Target, a response regulator from an unclassified Rhizobium (possibly one domain of it): MKLRVLIADESEAVRKIAADILGQMGYDCGQCATTLEALARSDAQMPDALIVDSAMTGALDLIRAVRSMRDGRRPLILYSLVKADLRCLMAGKTAGASDFLLKPFDRKVLAAAFSAIPSMEAVA

Starting binder, a 118-residue nanobody: EVQLQASGGGLVQPGGSLRLSCAASGISLSSALTSWYRQAPGKQREVVATILRSGNTIYQDSVEGRFTISRDMAKNTVYLQMNSLKPEDTAVYFCNAFVYRGTPLEYWGQGTQVTVSS

The predicted pose of the binder on its target:
Amino acid sequence: MKLRVLIADESEAVRKIAADILGQMGYDCGQCATTLEALARSDAQMPDALIVDSAMTGALDLIRAVRSMRDGRRPLILYSLVKADLRCLMAGKTAGASDFLLKPFDRKVLAAAFSAIPSMEAVA
Amino acid sequence: EVQLQASGGGLVQPGGSLRLSCAASGISLSSALTSWYRQAPGKQREVVATILRSGNTIYQDSVEGRFTISRDMAKNTVYLQMNSLKPEDTAVYFCNAFVYRGTPLEYWGQGTQVTVSS
Repeated sequence: MKLRVLIADESEAVRKIAADILGQMGYDCGQCATTLEALARSDAQMPDALIVDSAMTGALDLIRAVRSMRDGRRPLILYSLVKADLRCLMAGKTAGASDFLLKPFDRKVLAAAFSAIPSMEAVA
Repeated sequence: EVQLQASGGGLVQPGGSLRLSCAASGISLSSALTSWYRQAPGKQREVVATILRSGNTIYQDSVEGRFTISRDMAKNTVYLQMNSLKPEDTAVYFCNAFVYRGTPLEYWGQGTQVTVSS
């Protein structure tokens, strides 16, 4: 079974680009325009990875909430930054993010970030 | 067992340079976000520089242009090159590795003292 990724970003263009790249890498991607949508979908079925855009209202609260769920420490949570700002990075880390992406991100950046997830394609 | 061994601290005059090293064992730094923190007497520990798994670097405003974080994957070591040192850079410096292995994990090195004084 494919590993599941949720992409939480207000920008449809960013969500589509990320989903296209990750889909070509073999991931099953869901797109969420709001943190409430991402939270509800995570509560229903915990993803293997979650990308959260730092500019979203409630981005840090989403990360904290997912980490507080049953099985909530399992997902790779990537906090997406527009600006290289250590304060923003550290806030994401404290909230429970696993790693960070600087926008704009491309295939190379996403491949590097997702190399942290074990190759679990054979696990059903 | 994961260990981070920081070294390279010392006493330098203002305007001088030092290079800190942090050798890692038990993890590959290619899998970790690595940072240098510092703690001055009476102050909270603060992050100074971070190198992402992608290789992108991010600096605290007060050190940007003077400090450079880098890593050598063959030696599994992260560095902090500190140039144009000022008395306010005096602190104990700590390396930190933050890695995801099915769950987020964090490791700290021992501190190394940097003193910038006439």

The site spanned the target's helix residues L86, M90 and K93, strand residues D99, F100 and L102, a helical stretch from A112 to A116, and loops around R74 and S98. Numbering is sequential along each chain, with no antibody scheme. Nothing was measured: every structure and outcome here was computed. Each design was built on the best so far, called the baseline, and compared with it.

The predicted effect of R53K, in CDR2, was that binding got neither stronger nor weaker. Lysine kept arginine's salt bridge to target D99 and its hydrogen bonds to the backbone of A112 and A113, but lost the bond to S115. A long, positive side chain seemed sufficient. The baseline kept R53.

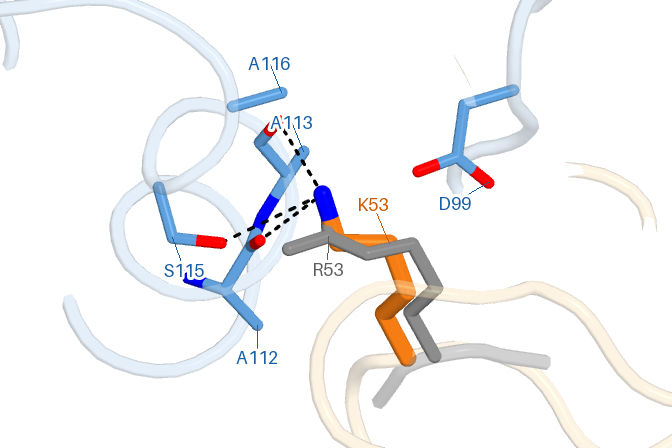
R53K beside target D99, A112, A113 and S115, with the old side chain gray, the new one orange and target residues blue. The close-ups each come from a single predicted structure, whose polar contacts are dashed; the text counts only contacts that most of the models share.

CDR2 swap Y59M in the binder was predicted to leave binding about as it was. Tyrosine and methionine both only grazed target L86, so there was probably little to gain or lose. Y59 stayed.

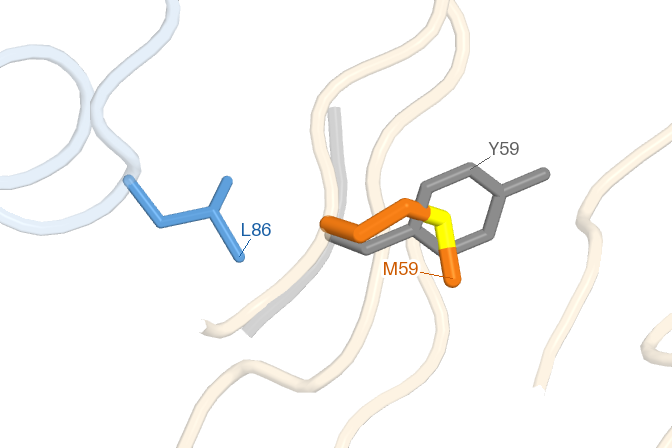
Y59M near target L86.

One would expect the CDR1 variant L33M to bind more tightly than the baseline. Leucine had rested against target F100, while methionine reached both F100 and L89, although binder Y37 lost its contact with target M90. The longer, flexible side chain probably fitted this hydrophobic patch better. This design became the baseline.

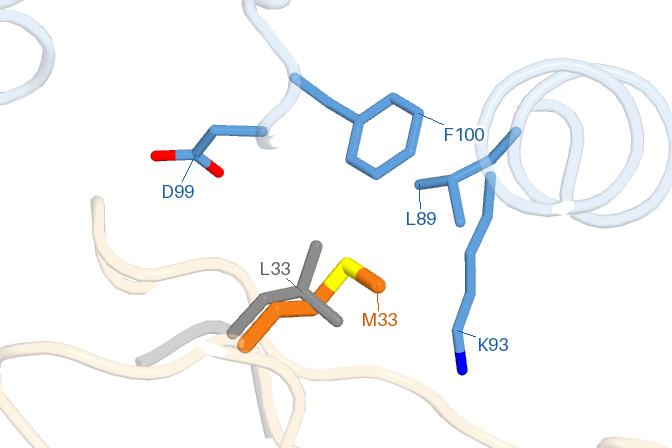
L33M with target L89, K93, D99 and F100.

At the same position, the predicted effect of M33P was much weaker binding. Proline gave up target L89 and F100 and touched D99 instead. Its short ring presumably could not span the hydrophobic patch, and may also have strained the backbone. M33 was retained.

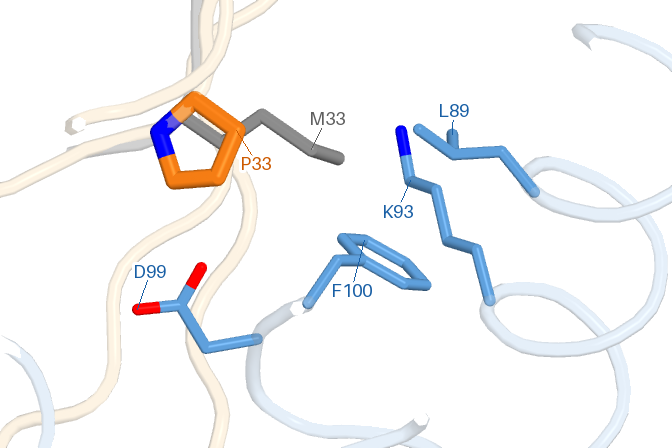
M33P with target L89, K93, D99 and F100.

CDR3 swap E106A was predicted to weaken binding greatly. Glutamate had formed a salt bridge with target K93, whereas alanine made no lasting contact. With no other contact changed, the charge pair appeared to be a major anchor. The swap was dropped.

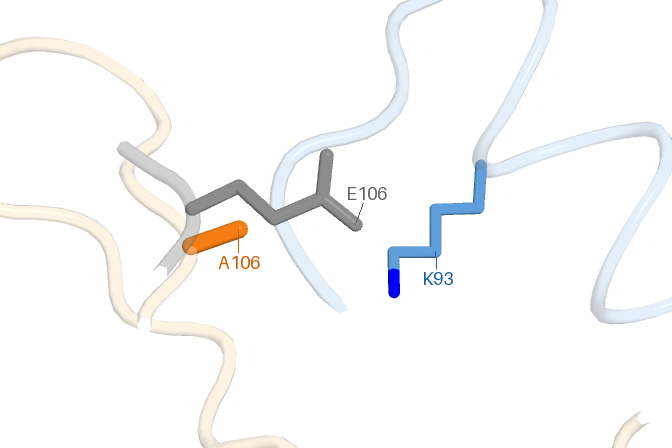
E106A near target K93.

One would expect the N96S design, also altered in CDR3, to bind about as tightly as the baseline. Asparagine had hydrogen-bonded to target K93, and the shorter serine did not. That bond looked dispensable, unlike the salt bridge to the same lysine. N96 stayed.

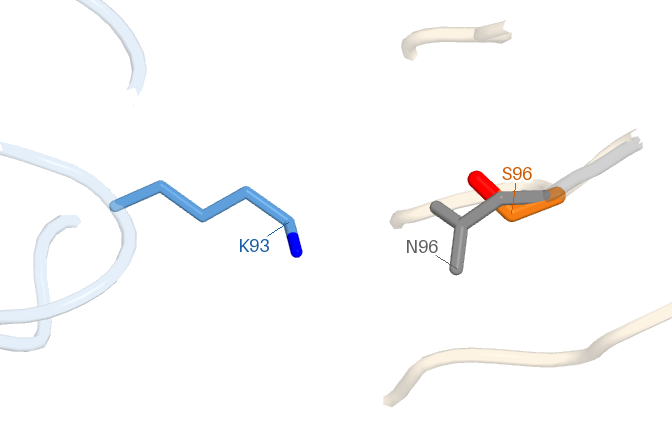
N96S near target K93.

The expected effect of Y59N was little change in binding. Asparagine brushed target L86 as lightly as tyrosine had, and elsewhere binder T103 lost its hydrogen bond to target R73 at no evident cost. Position 59 had now tolerated both a nonpolar and a polar replacement. The baseline stood.

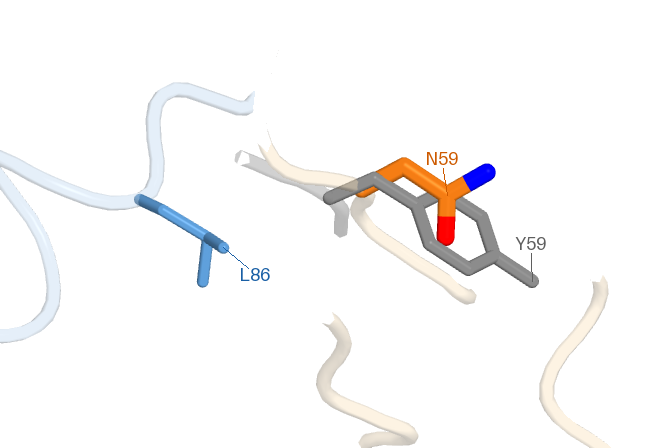
Y59N near target L86.

CDR3 swap N96G was computed to weaken binding sharply. The binder could no longer be placed reliably on the target, so its contacts could not be read. Since serine had shed the bond to target K93 harmlessly, a likelier cause was that glycine loosened the backbone at the base of CDR3. It was not kept.

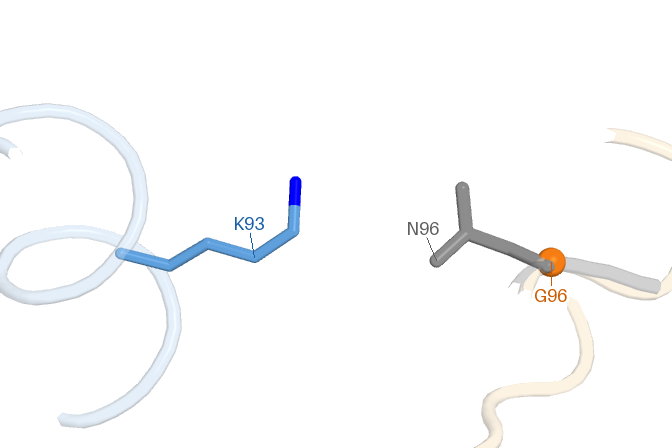
N96G near target K93.

One would expect the CDR1 variant S35V to bind more weakly than the baseline. Serine had skimmed target M90, and valine made no consistent contact. Binder Y37 and N96 both lost hydrogen bonds to target K93, and binder I58 lost target D85. New contacts from binder Y37 to target M90 and binder T50 to target L86 apparently did not compensate. The branched valine may have displaced its neighbours, and S35 stayed.

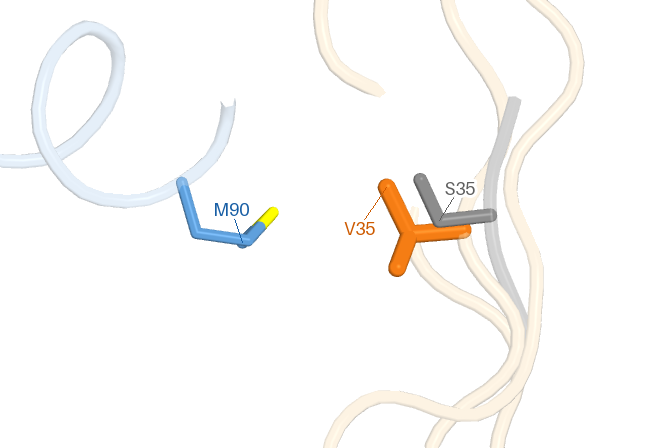
S35V near target M90.

The predicted effect of R53E was far weaker binding. Arginine had paired with target D99 and donated hydrogen bonds to A112, A113 and S115; with glutamate, no dependable arrangement of the complex emerged. Given that lysine was tolerated, the reversed charge probably repelled D99 and the backbone carbonyls. R53 was retained.

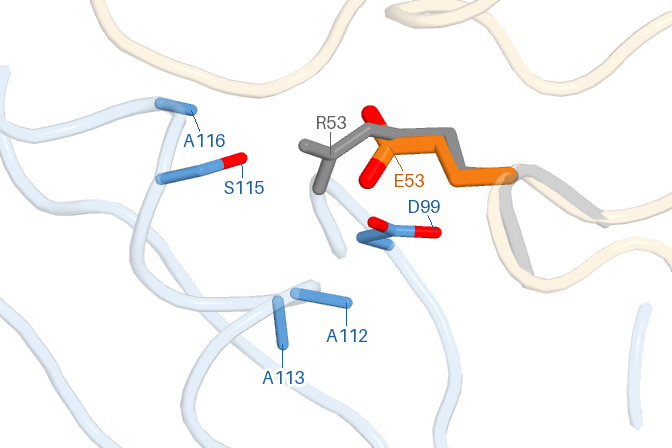
R53E laid onto the earlier design's pose, with target D99, A112, A113 and S115.

CDR2 swap I58H was predicted to leave binding roughly unchanged. Histidine kept isoleucine's contacts with target A84 and L86 and traded D85 for L89, while binder M33 lost its own hold on L89. The gains and losses may have cancelled. The baseline was unchanged.

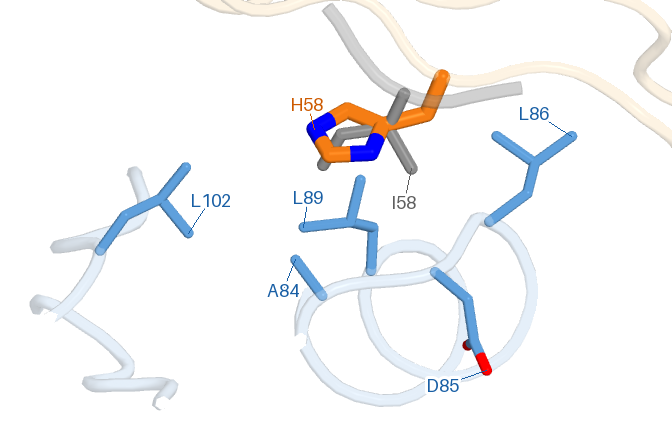
I58H with target A84, D85, L86 and L89.

One would expect the I58L design to bind more tightly than the baseline. Leucine kept target A84, D85 and L86 and added L89, without taking that contact from binder M33. Moving the branch point one carbon outward seemed to suit this surface. I58L joined L33M in the baseline.

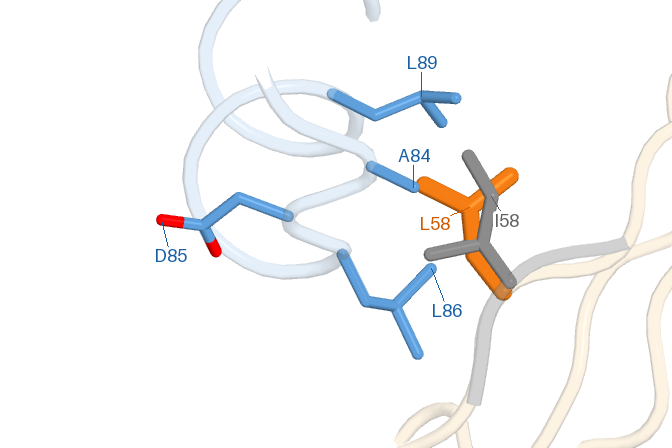
I58L with target A84, D85, L86 and L89.

In CDR2, the predicted effect of N56E was stronger binding. Both asparagine and glutamate lay against target L102, and no new salt bridge appeared, so the contacts did not explain the gain. The baseline became L33M/N56E/I58L.

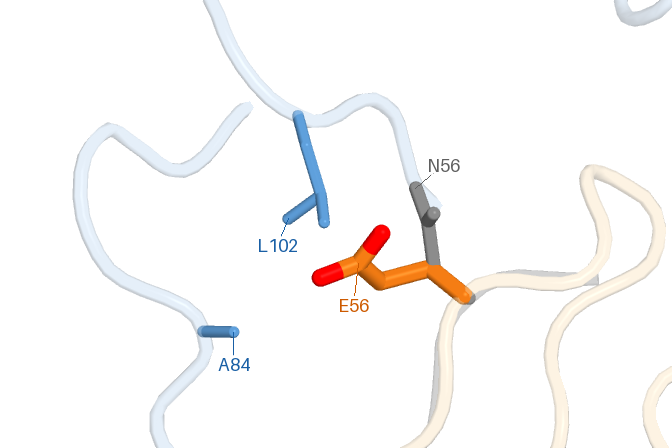
N56E with target A84 and L102.

CDR2 swap L58I, a return to the starting residue, was predicted to weaken binding. Isoleucine held target A84, D85 and L86 but lost L89. This mirrored the forward swap and supported the idea that leucine's advantage lay in reaching L89 while preserving the other contacts. L58 stayed.

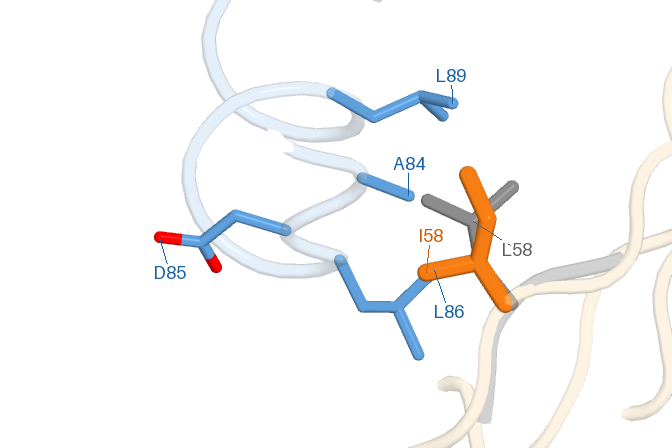
L58I with target A84, D85, L86 and L89.

One would expect the CDR2 variant S54A to bind about as well as the baseline. Although it sat next to binder R53, neither serine nor alanine engaged the target in a sustained way, and the hydroxyl appeared unnecessary. The swap was not carried forward.

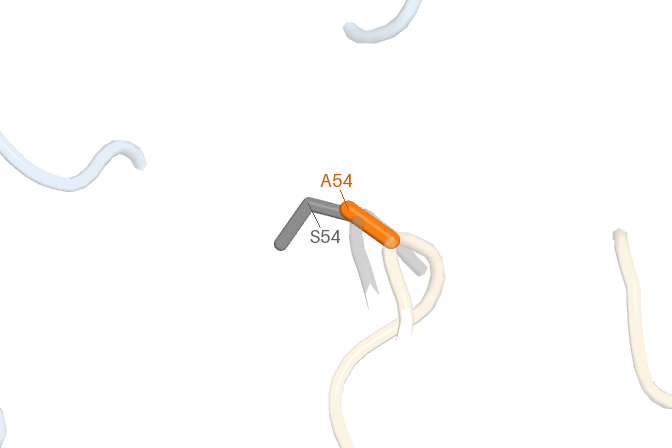
S54A, with no target residue close enough to be drawn.

Also in CDR2, the computed effect of L52G was weaker binding. In this baseline, leucine nestled against target L89, F100 and L102, whereas glycine kept only a faint touch on F100. Removing the side chain probably left a gap over the hydrophobic patch. L52 was retained.

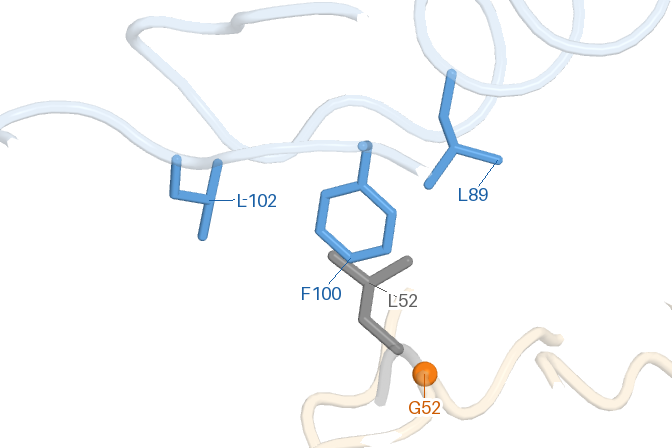
L52G with target L89, F100 and L102.

CDR1 swap S31I was predicted to leave binding much as it was. Neither residue made persistent contact with the target, so the added hydrophobic bulk seemed to have no partner. Binder Y100 lost its hydrogen bond to the backbone of target L76 without apparent penalty. S31 stayed.

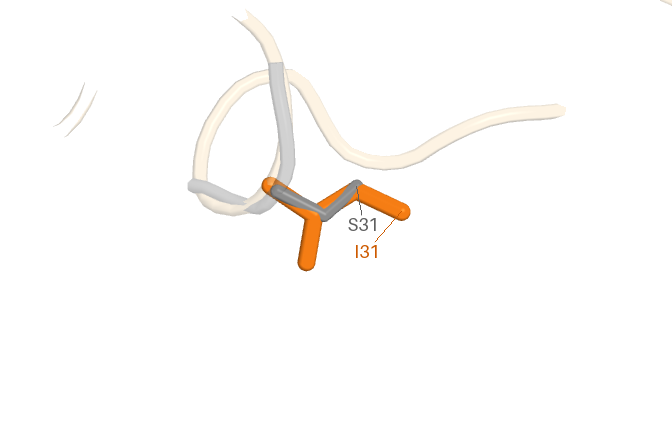
S31I, with no target residue near enough to be shown.

The best design overall was L33M/N56E/I58L. Its interface was modelled with confidence, and it was predicted to bind far better than the starting nanobody.

Final sequence: EVQLQASGGGLVQPGGSLRLSCAASGISLSSAMTSWYRQAPGKQREVVATILRSGETLYQDSVEGRFTISRDMAKNTVYLQMNSLKPEDTAVYFCNAFVYRGTPLEYWGQGTQVTVSS

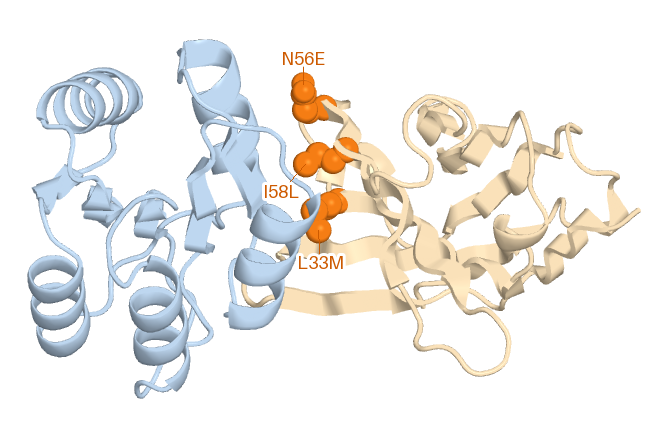
The whole final complex, with the target pale blue, the binder pale orange and the side chains changed by L33M/N56E/I58L as orange spheres.

Against this target, the predictions favored well-fitted hydrophobic side chains over the patch formed by target L86, L89, F100 and L102: methionine at binder position 33 and leucines at 52 and 58, all reaching L89. They also favored two charge pairs, with arginine or lysine at binder 53 facing target D99 and glutamate at binder 106 facing target K93. Glutamate was preferred to asparagine at binder 56, for reasons that remained unclear.

Other binder residues completed the interface but were never varied. Y37 hydrogen-bonded to target K93, V47 covered target L86 and M90, and the aromatic F98 and Y100, along with P104, lay across the target surface around S98 and R73 to L76.

Binder positions 31, 54 and 59 tolerated the swaps tried but offered no predicted gain. The predictions argued against reversing the charge at 53, removing it at 106, or placing proline at 33, valine at 35, or glycine at 52 or 96.